The target was a bacterial MOSC domain-containing protein.

Target sequence: MVPLSFDVLERELRSLSAPPRDIGVVRKLVRRLPAEGRECPESVVLDADRGLIGDQWAAGKANPEAQVTVMRADVASVMCRGGEYEVLGDNLFVELDTSASNLPPGTRIRVGVVECEVTPKPHTGCHKFSRRVGADALALTRTPEWKPQNLRGVHLRVLRSGRVAVGDAIVVESRP

Starting minibinder sequence: GIERKFEYLVRILRIMANMTLEKIERTGSLERIEEYVERFIASARELIDFFEREVRKDRRRRQ

The predicted pose of the binder on its target:
């Protein structure tokens, strides 16, 4: 699978409909397993102490500011050329504007019945991301034009535990 | 404006509905079908309530 070039990627991203800012939908849930395994369950528990239950976060450093990751599903689809995008390793793929202006740190988000908060830890591309979708995708996310949109995603901390299913609403409840 | 917000409402609602139909199509369990429909209703209500609040905000701004 050949990565998209910078120019093609930029054109595809510009053609996407503007994401909703205040209420959207959960498109895919991903549990990260050992050896880069992925499960895409229909529903999961997001837990205040353990994050997405069964996810590798709790087995590793368990950084509380990186408990749950969120990425736009439409962006993920473009970067993976319309193929399966759970390989990117985010927990939640959503239809929602993840930009810095929409989801500043401290923003309260409810995912289904689960209360969360956007953390200040940036969700930035890494060597694994670049390997999976190409160096041009990583470079694009760092440009002055695209960087504020947080195309790689944002981090959440779970404040009140609960079960989330694919198709649940994701709601911005308040912004600082 | 309100026109663009309504377009978002319709788009998101369509996504929610299609996902629910896909789940129903894959299951043979009546209990699971009821569960999927109940979750769809809850999510759609949130979406509709949000849109209603936005309509009220626009009305207040014009007064």

All structures and effects on binding described here were computed by a predictive model, and none was measured.

The first candidate, combining Ile15→Ala, Glu46→Met and Phe50→Leu, was predicted to bind far more weakly than the starting design. Binder Ile15 had rested against target Val25, Arg27 and Glu95, Glu46 had paired with target Arg110, and Phe50 had covered target Asp22 and Ile23. Shrinking hydrophobic side chains on both helices may have loosened the fit, but no reliable complex emerged to confirm this.

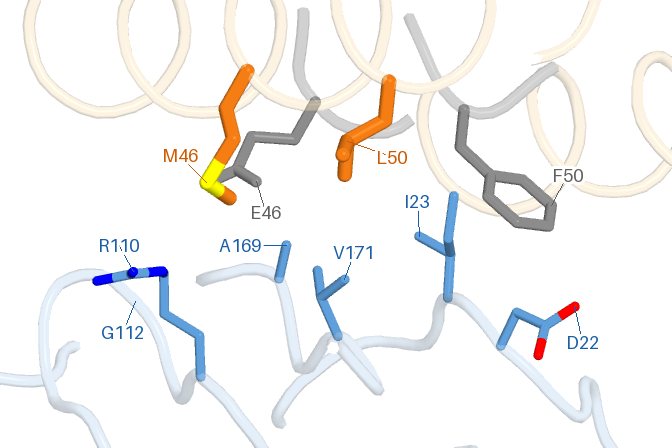
Glu46→Met and Phe50→Leu near target Ile23 and Arg110, with old side chains in gray, new ones in orange and target residues in blue. Each close-up shows one of several predicted models, with close polar atoms joined by dashes; only those that persist from model to model count as bonds in the text.

Lys23→Arg, Arg39→Lys and Glu46→Pro also ranked much lower, without a dependable binding mode. Binder Lys23 and Arg39 had formed salt bridges with target Glu42 and Asp168, respectively. Their replacements kept the charge but altered its reach, while proline may have distorted the second helix.

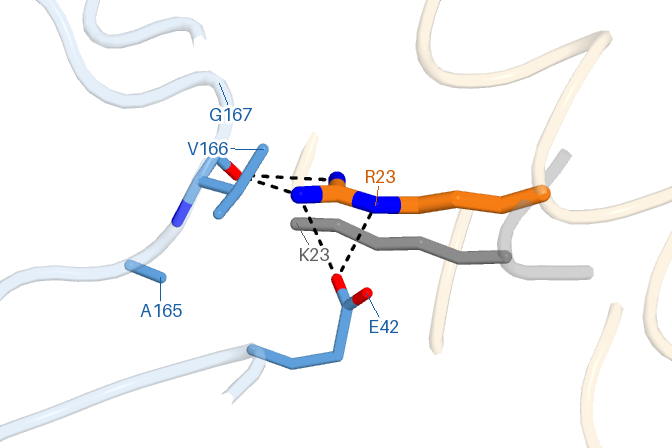
Lys23→Arg beside target Glu42 and Val166.

Arg11→Leu with Ile15→Thr was predicted to be strongly deleterious. Binder Arg11 had bonded to the backbone of target Ala18 and paired with target Glu95, neither of which leucine can do, and threonine offered less hydrophobic surface than isoleucine. The binder's placement became uncertain.

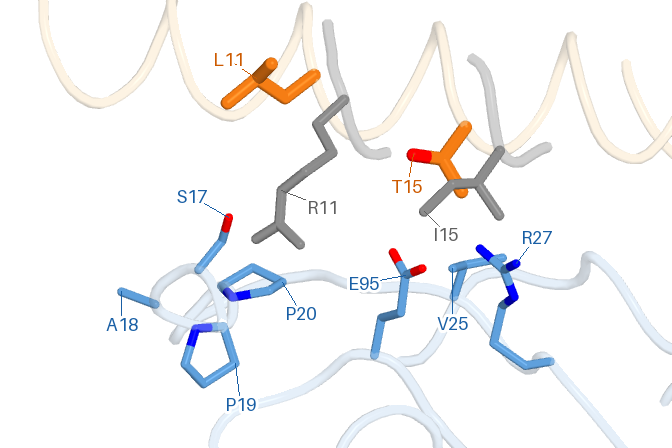
Arg11→Leu and Ile15→Thr near target Ala18, Val25 and Glu95.

Tyr36→Phe, Arg39→Glu and Glu46→Arg were together expected to hurt considerably. Binder Tyr36 had only grazed target Glu42, but the charge reversals removed the partners of target Asp168 and Arg110. Repulsion from Asp168 was one possible cause, although no trustworthy complex was obtained.

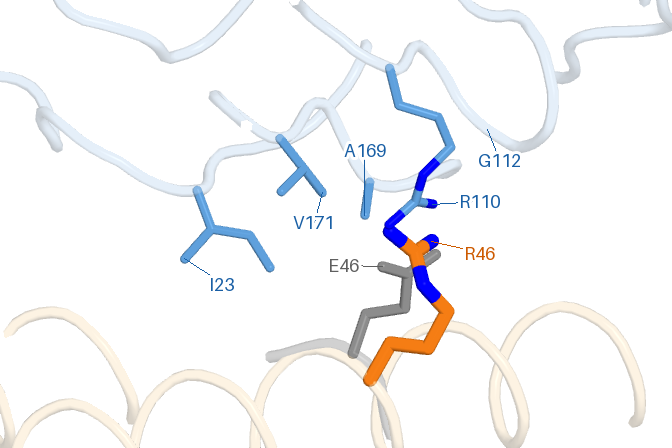
Glu46→Arg, laid onto the earlier design's pose, near target Arg110 and Gly112.

Arg11→Lys, Ile12→Leu and Leu47→Asn were predicted to weaken binding sharply, leaving the binder's position unresolved. Lysine preserved the charge facing target Glu95. However, binder Ile12 had fitted against target Pro20, Gly24 and Val25, and Leu47 against target Ile23, so the altered shape and added polarity may have suited these surfaces poorly.

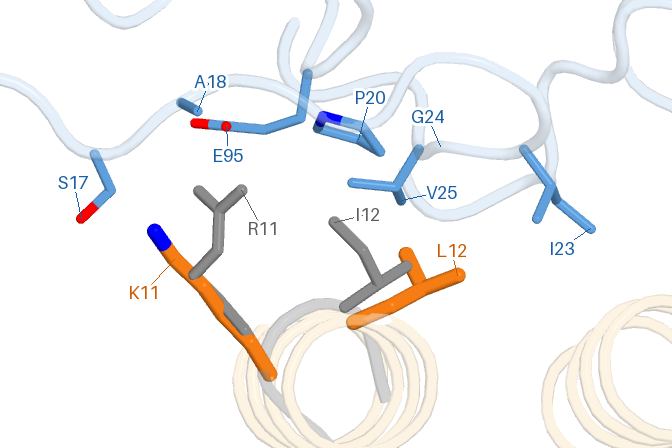
Arg11→Lys and Ile12→Leu, laid onto the earlier design's pose, near target Pro20, Val25 and Glu95.

A candidate carrying Ile12→Thr, Met19→Ile and Lys23→Leu ranked far lower and could not be placed with confidence. It made a hydrophobic contact more polar at position 12, introduced branching where binder Met19 had lain along target Arg27 and Val166, and removed the amine that engaged target Glu42 and the Val166 backbone. Any of these could have contributed.

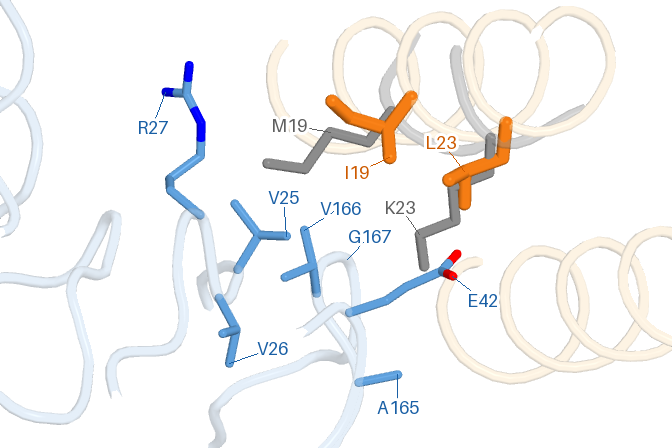
Met19→Ile and Lys23→Leu, laid onto the earlier design's pose, near target Arg27, Glu42 and Val166.

Tyr36→Arg with Leu47→Phe was predicted to weaken binding. Binder Arg36 gained a salt bridge to target Glu42, and Phe47 reached beyond target Ile23 to Gly24 and Ala169. Yet binder Tyr8 lost target Ala18, and Ile12 lost target Pro20, suggesting that the local gains displaced the first helix.

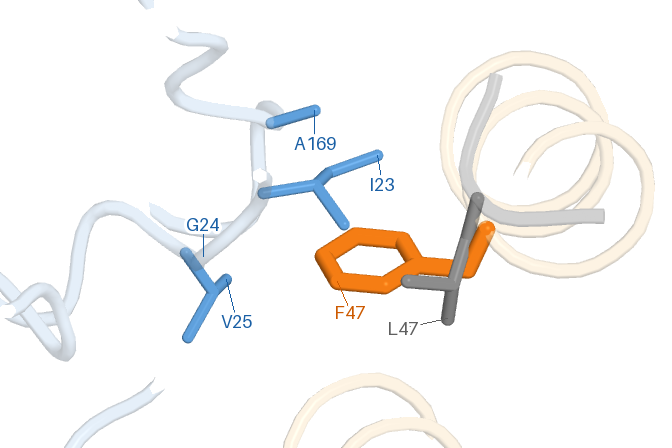
Leu47→Phe against target Ile23, Gly24 and Ala169.

Lys23→Ile and Glu46→Lys were expected to hurt severely. Neither new side chain could maintain the original salt bridge, to target Glu42 and Arg110 respectively. With no credible complex to inspect, their effects could not be separated, and the starting design remained the parent sequence.

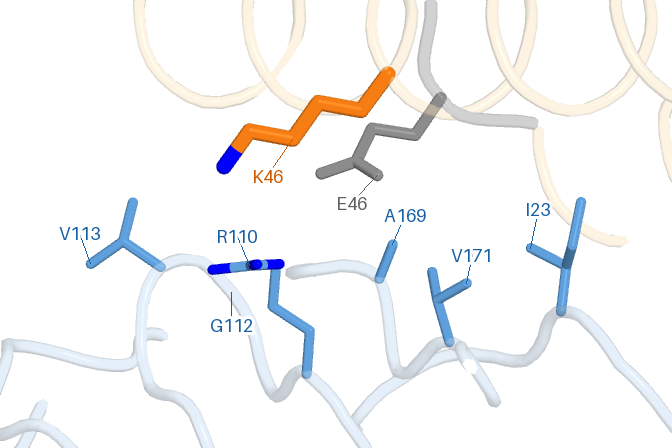
Glu46→Lys near target Arg110 and Val113.

Tyr8→Asp with Glu46→Arg was predicted to strengthen binding, and became the parent sequence. Binder Asp8 still touched target Pro20, but gave up Ala18 and approached the like-charged Asp22. Arg46 exchanged the bridge to target Arg110 for contact with Val113. These changes hardly explained the gain, which may have come from reseating of the helices: binder Lys5, Ile12 and Ser43 newly engaged target Asp22, Ile23 and Asp168, respectively. The Arg110 bridge was evidently dispensable.

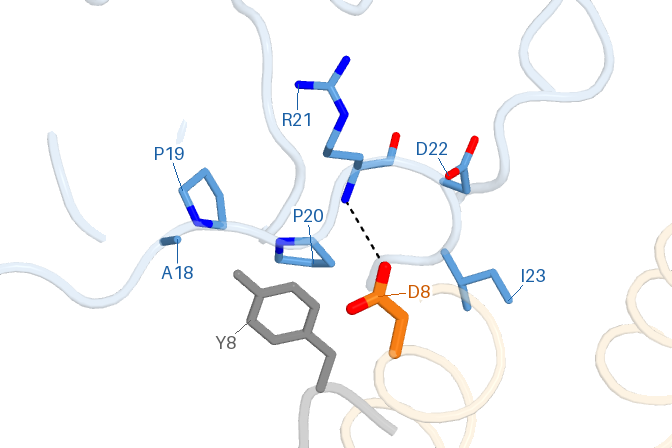
Tyr8→Asp beside target Ala18, Pro20 and Asp22.

Arg45→Glu and Leu47→Pro were predicted to be beneficial, and both were carried forward. Binder position 45 had no persistent target contact before or after, and proline touched target Ile23 and Ala169 as leucine had. Since proline usually strains a helix, any advantage was probably indirect. Binder Lys5 now paired with target Asp22, Asp8 no longer crowded that charge, and Leu9 and Ile12 met target Ile23 and Pro20, respectively.

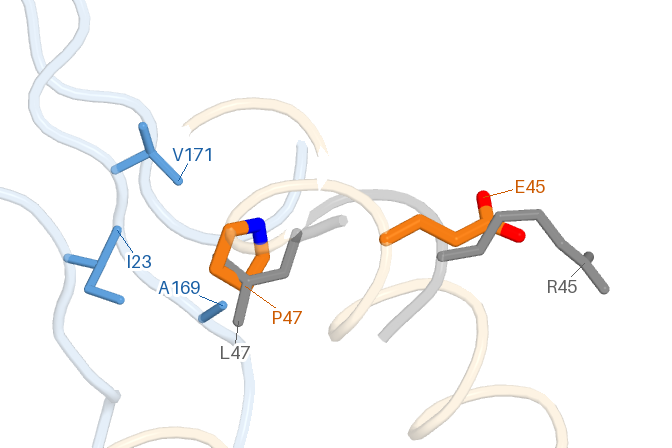
Arg45→Glu and Leu47→Pro, with target Ile23, Ala169 and Val171.

Glu7→Arg, Ser43→Asn and Pro47→Leu ranked higher again and defined the new parent sequence. Binder Asn43 kept serine's hydrogen bond to the backbone of target Ala169, added one to Asp168 and lay against both residues, plausibly through its longer reach. The restored Leu47 covered target Ile23 and Ala169 while better suiting a helix, and position 7 stayed off the interface. Binder Arg39 also gained a bond to the backbone of target Arg163.

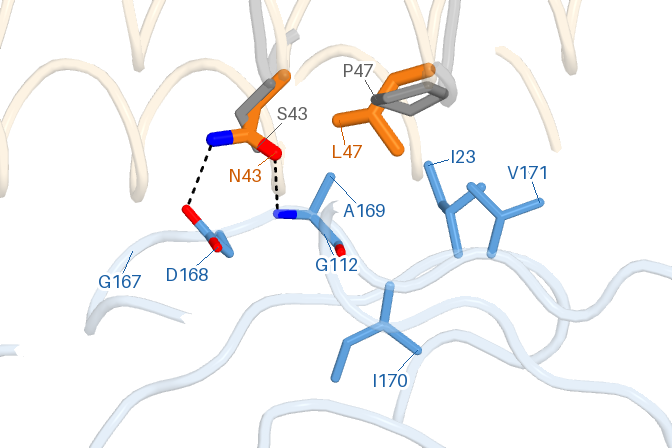
Ser43→Asn and Pro47→Leu near target Ile23, Asp168 and Ala169.

Asp8→Tyr, Ile15→Lys and Arg39→Val were predicted to be highly deleterious, and gave no convincing complex. Tyrosine returned bulk beside target Pro20 and Ile23, and lysine put a positive charge where isoleucine had touched target Arg27. Valine could not reproduce binder Arg39's bonds to target Asp168 and Arg163.

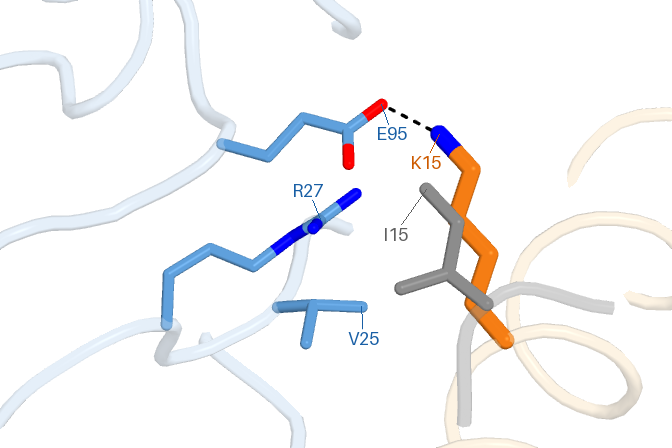
Ile15→Lys near target Val25, Arg27 and Glu95.

The candidate with Lys5→Tyr, Lys23→Asn and Arg39→Gln was predicted to bind much more weakly. The salt bridges to target Asp22, Glu42 and Asp168 all disappeared. Binder Tyr5 merely leaned on Asp22, Asn23 made no lasting contact, and Gln39 bonded instead to the backbone of target Val166. Neutral side chains apparently compensated poorly at these acidic sites taken together.

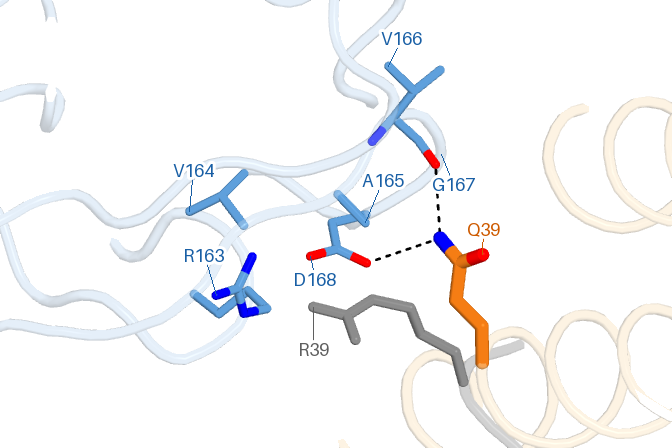
Arg39→Gln near target Arg163, Val166 and Asp168.

Arg46→Trp with Phe50→Tyr ranked lower. Binder Trp46 spread from target Gly112 onto Arg110, Ala169 and Val171, while Tyr50 left target Asp22 and bonded to the Val172 backbone. Binder Lys5 and Arg11, however, lost their bridges to target Asp22 and Glu95, so the added bulk may have shifted the binder.

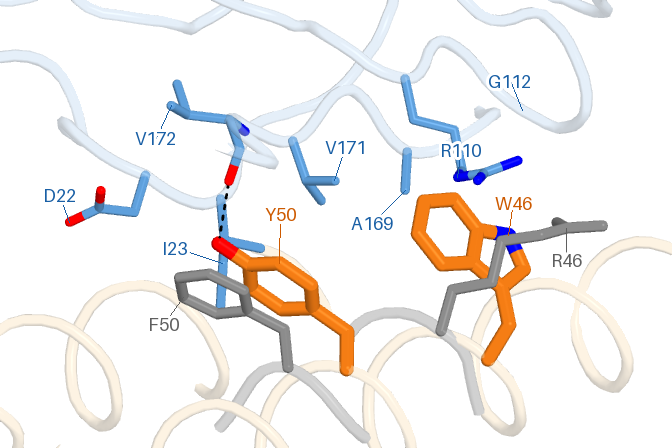
Arg46→Trp and Phe50→Tyr near target Arg110, Val171 and Val172.

Asn43→Glu and Leu47→Asn were expected to hurt greatly. Both new side chains engaged target Arg110, but Glu43 sat near the like-charged target Asp168, and Asn47 abandoned target Ile23 and Ala169. Repulsion and lost hydrophobic cover probably outweighed the new bonds.

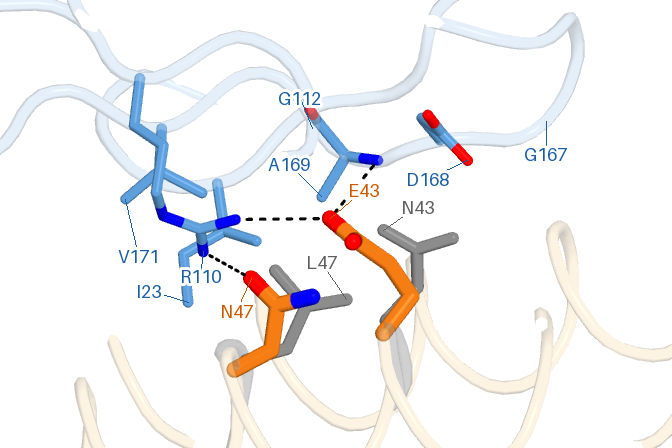
Asn43→Glu and Leu47→Asn near target Ile23, Arg110 and Asp168.

Arg4→Glu, Arg11→Lys and Arg53→Glu were predicted to be neutral and were not retained. Binder Lys11 kept the bridge to target Glu95 and hydrogen-bonded to Ser17 instead of Ala18. Arg4 had only brushed the target, and Arg53's bridge to target Glu173 was lost without evident cost, perhaps because it was peripheral.

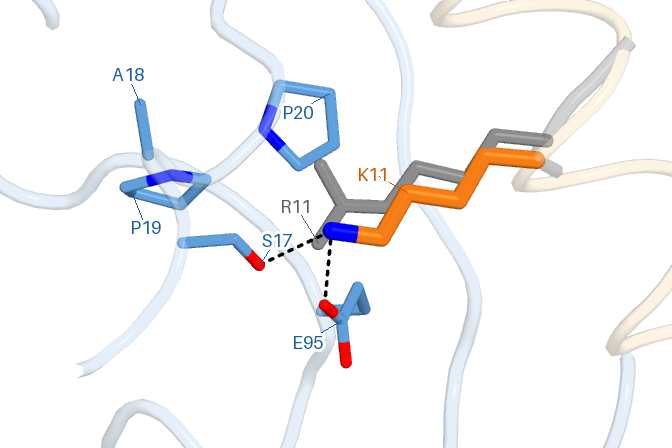
Arg11→Lys near target Ser17, Ala18 and Glu95.

Lys5→Asp with Ile15→Thr ranked level with the parent sequence, which was kept. Binder Asp5 turned the bridge to target Asp22 into a like-charge approach, and Thr15 touched target Arg27 but no longer Glu95. The contacts did not explain this tolerance, although threonine does retain isoleucine's branching.

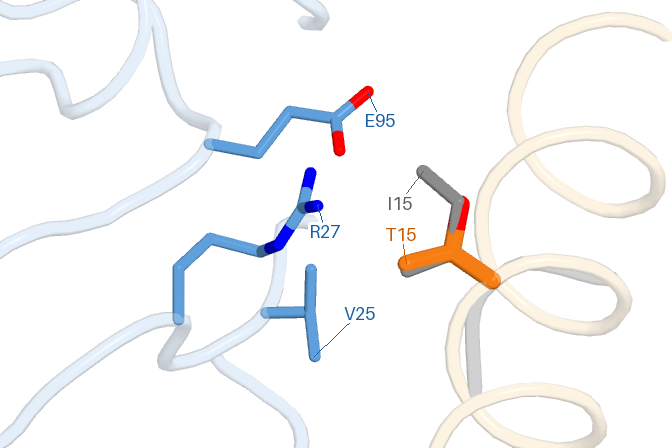
Ile15→Thr near target Arg27 and Glu95.

Arg11→Tyr, Met16→Ala and Arg46→Met were predicted to leave binding essentially unchanged, and were not adopted. Binder Tyr11 replaced the salt bridge to target Glu95 with a hydrogen bond and lay against Pro20. Ala16 largely withdrew from target Val25, whereas Met46 extended from target Gly112 over Arg110 and Ala169 to Val171. Gains and losses may have cancelled.

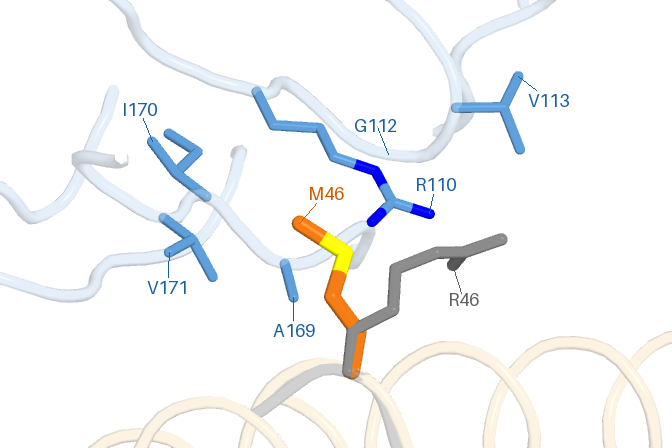
Arg46→Met near target Arg110, Ala169 and Val171.

Asp8→Glu, Leu47→Val and Phe50→Tyr were also predicted to be neutral. Binder Glu8 bonded to the target backbone from Arg21 to Ile23, but approached the negative Asp22. Val47 kept target Ile23 while losing Ala169, and Tyr50 again bonded to the target Val172 backbone. The new bonds seemingly only balanced the losses, and the parent sequence stood.

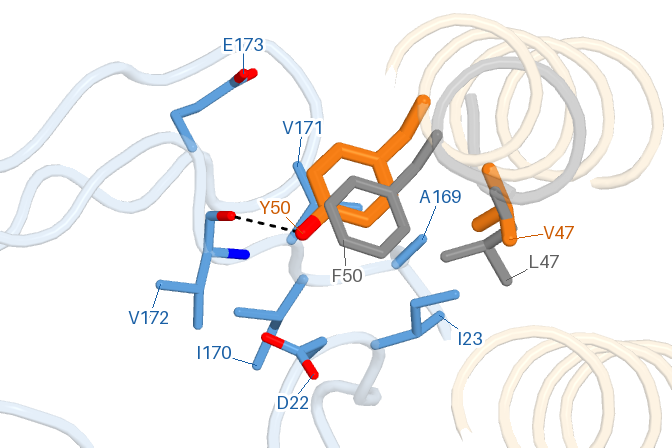
Leu47→Val and Phe50→Tyr near target Ile23, Ala169 and Val172.

The best design carried Glu7→Arg, Tyr8→Asp, Ser43→Asn, Arg45→Glu and Glu46→Arg. It ranked far higher than the starting design, with a confidently predicted interface.

Final sequence: GIERKFRDLVRILRIMANMTLEKIERTGSLERIEEYVERFIANAERLIDFFEREVRKDRRRRQ

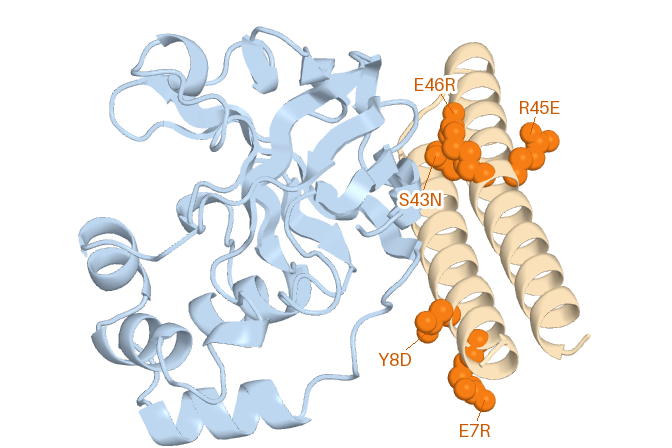
The final complex, with the target in pale blue, the binder in pale orange and side chains that differ from the start as orange spheres.

Because replacements were always combined, preferences at single positions remained inferences. The predictions favored hydrophobic cover over target Pro20 and Ile23 to Val25, supplied by binder Leu9, Ile12, Leu47 and Phe50, with Met19 against target Arg27 and Val166. Position 47 suited a moderately sized nonpolar side chain, position 15 isoleucine or, in the improved background, threonine, and position 8 an acidic residue.

Around this core, the predictions favored binder Lys23 facing target Glu42, Arg39 and a neutral Asn43 facing target Asp168, and a hydrogen-bond donor at position 11 facing target Glu95. The charges at binder positions 5, 46 and 53 appeared negotiable. The changes to avoid were those found only in lower-ranking candidates, notably replacing Ile12, Lys23 or Arg39, placing an acid beside target Asp168, and introducing asparagine or phenylalanine at position 47 or tryptophan at position 46.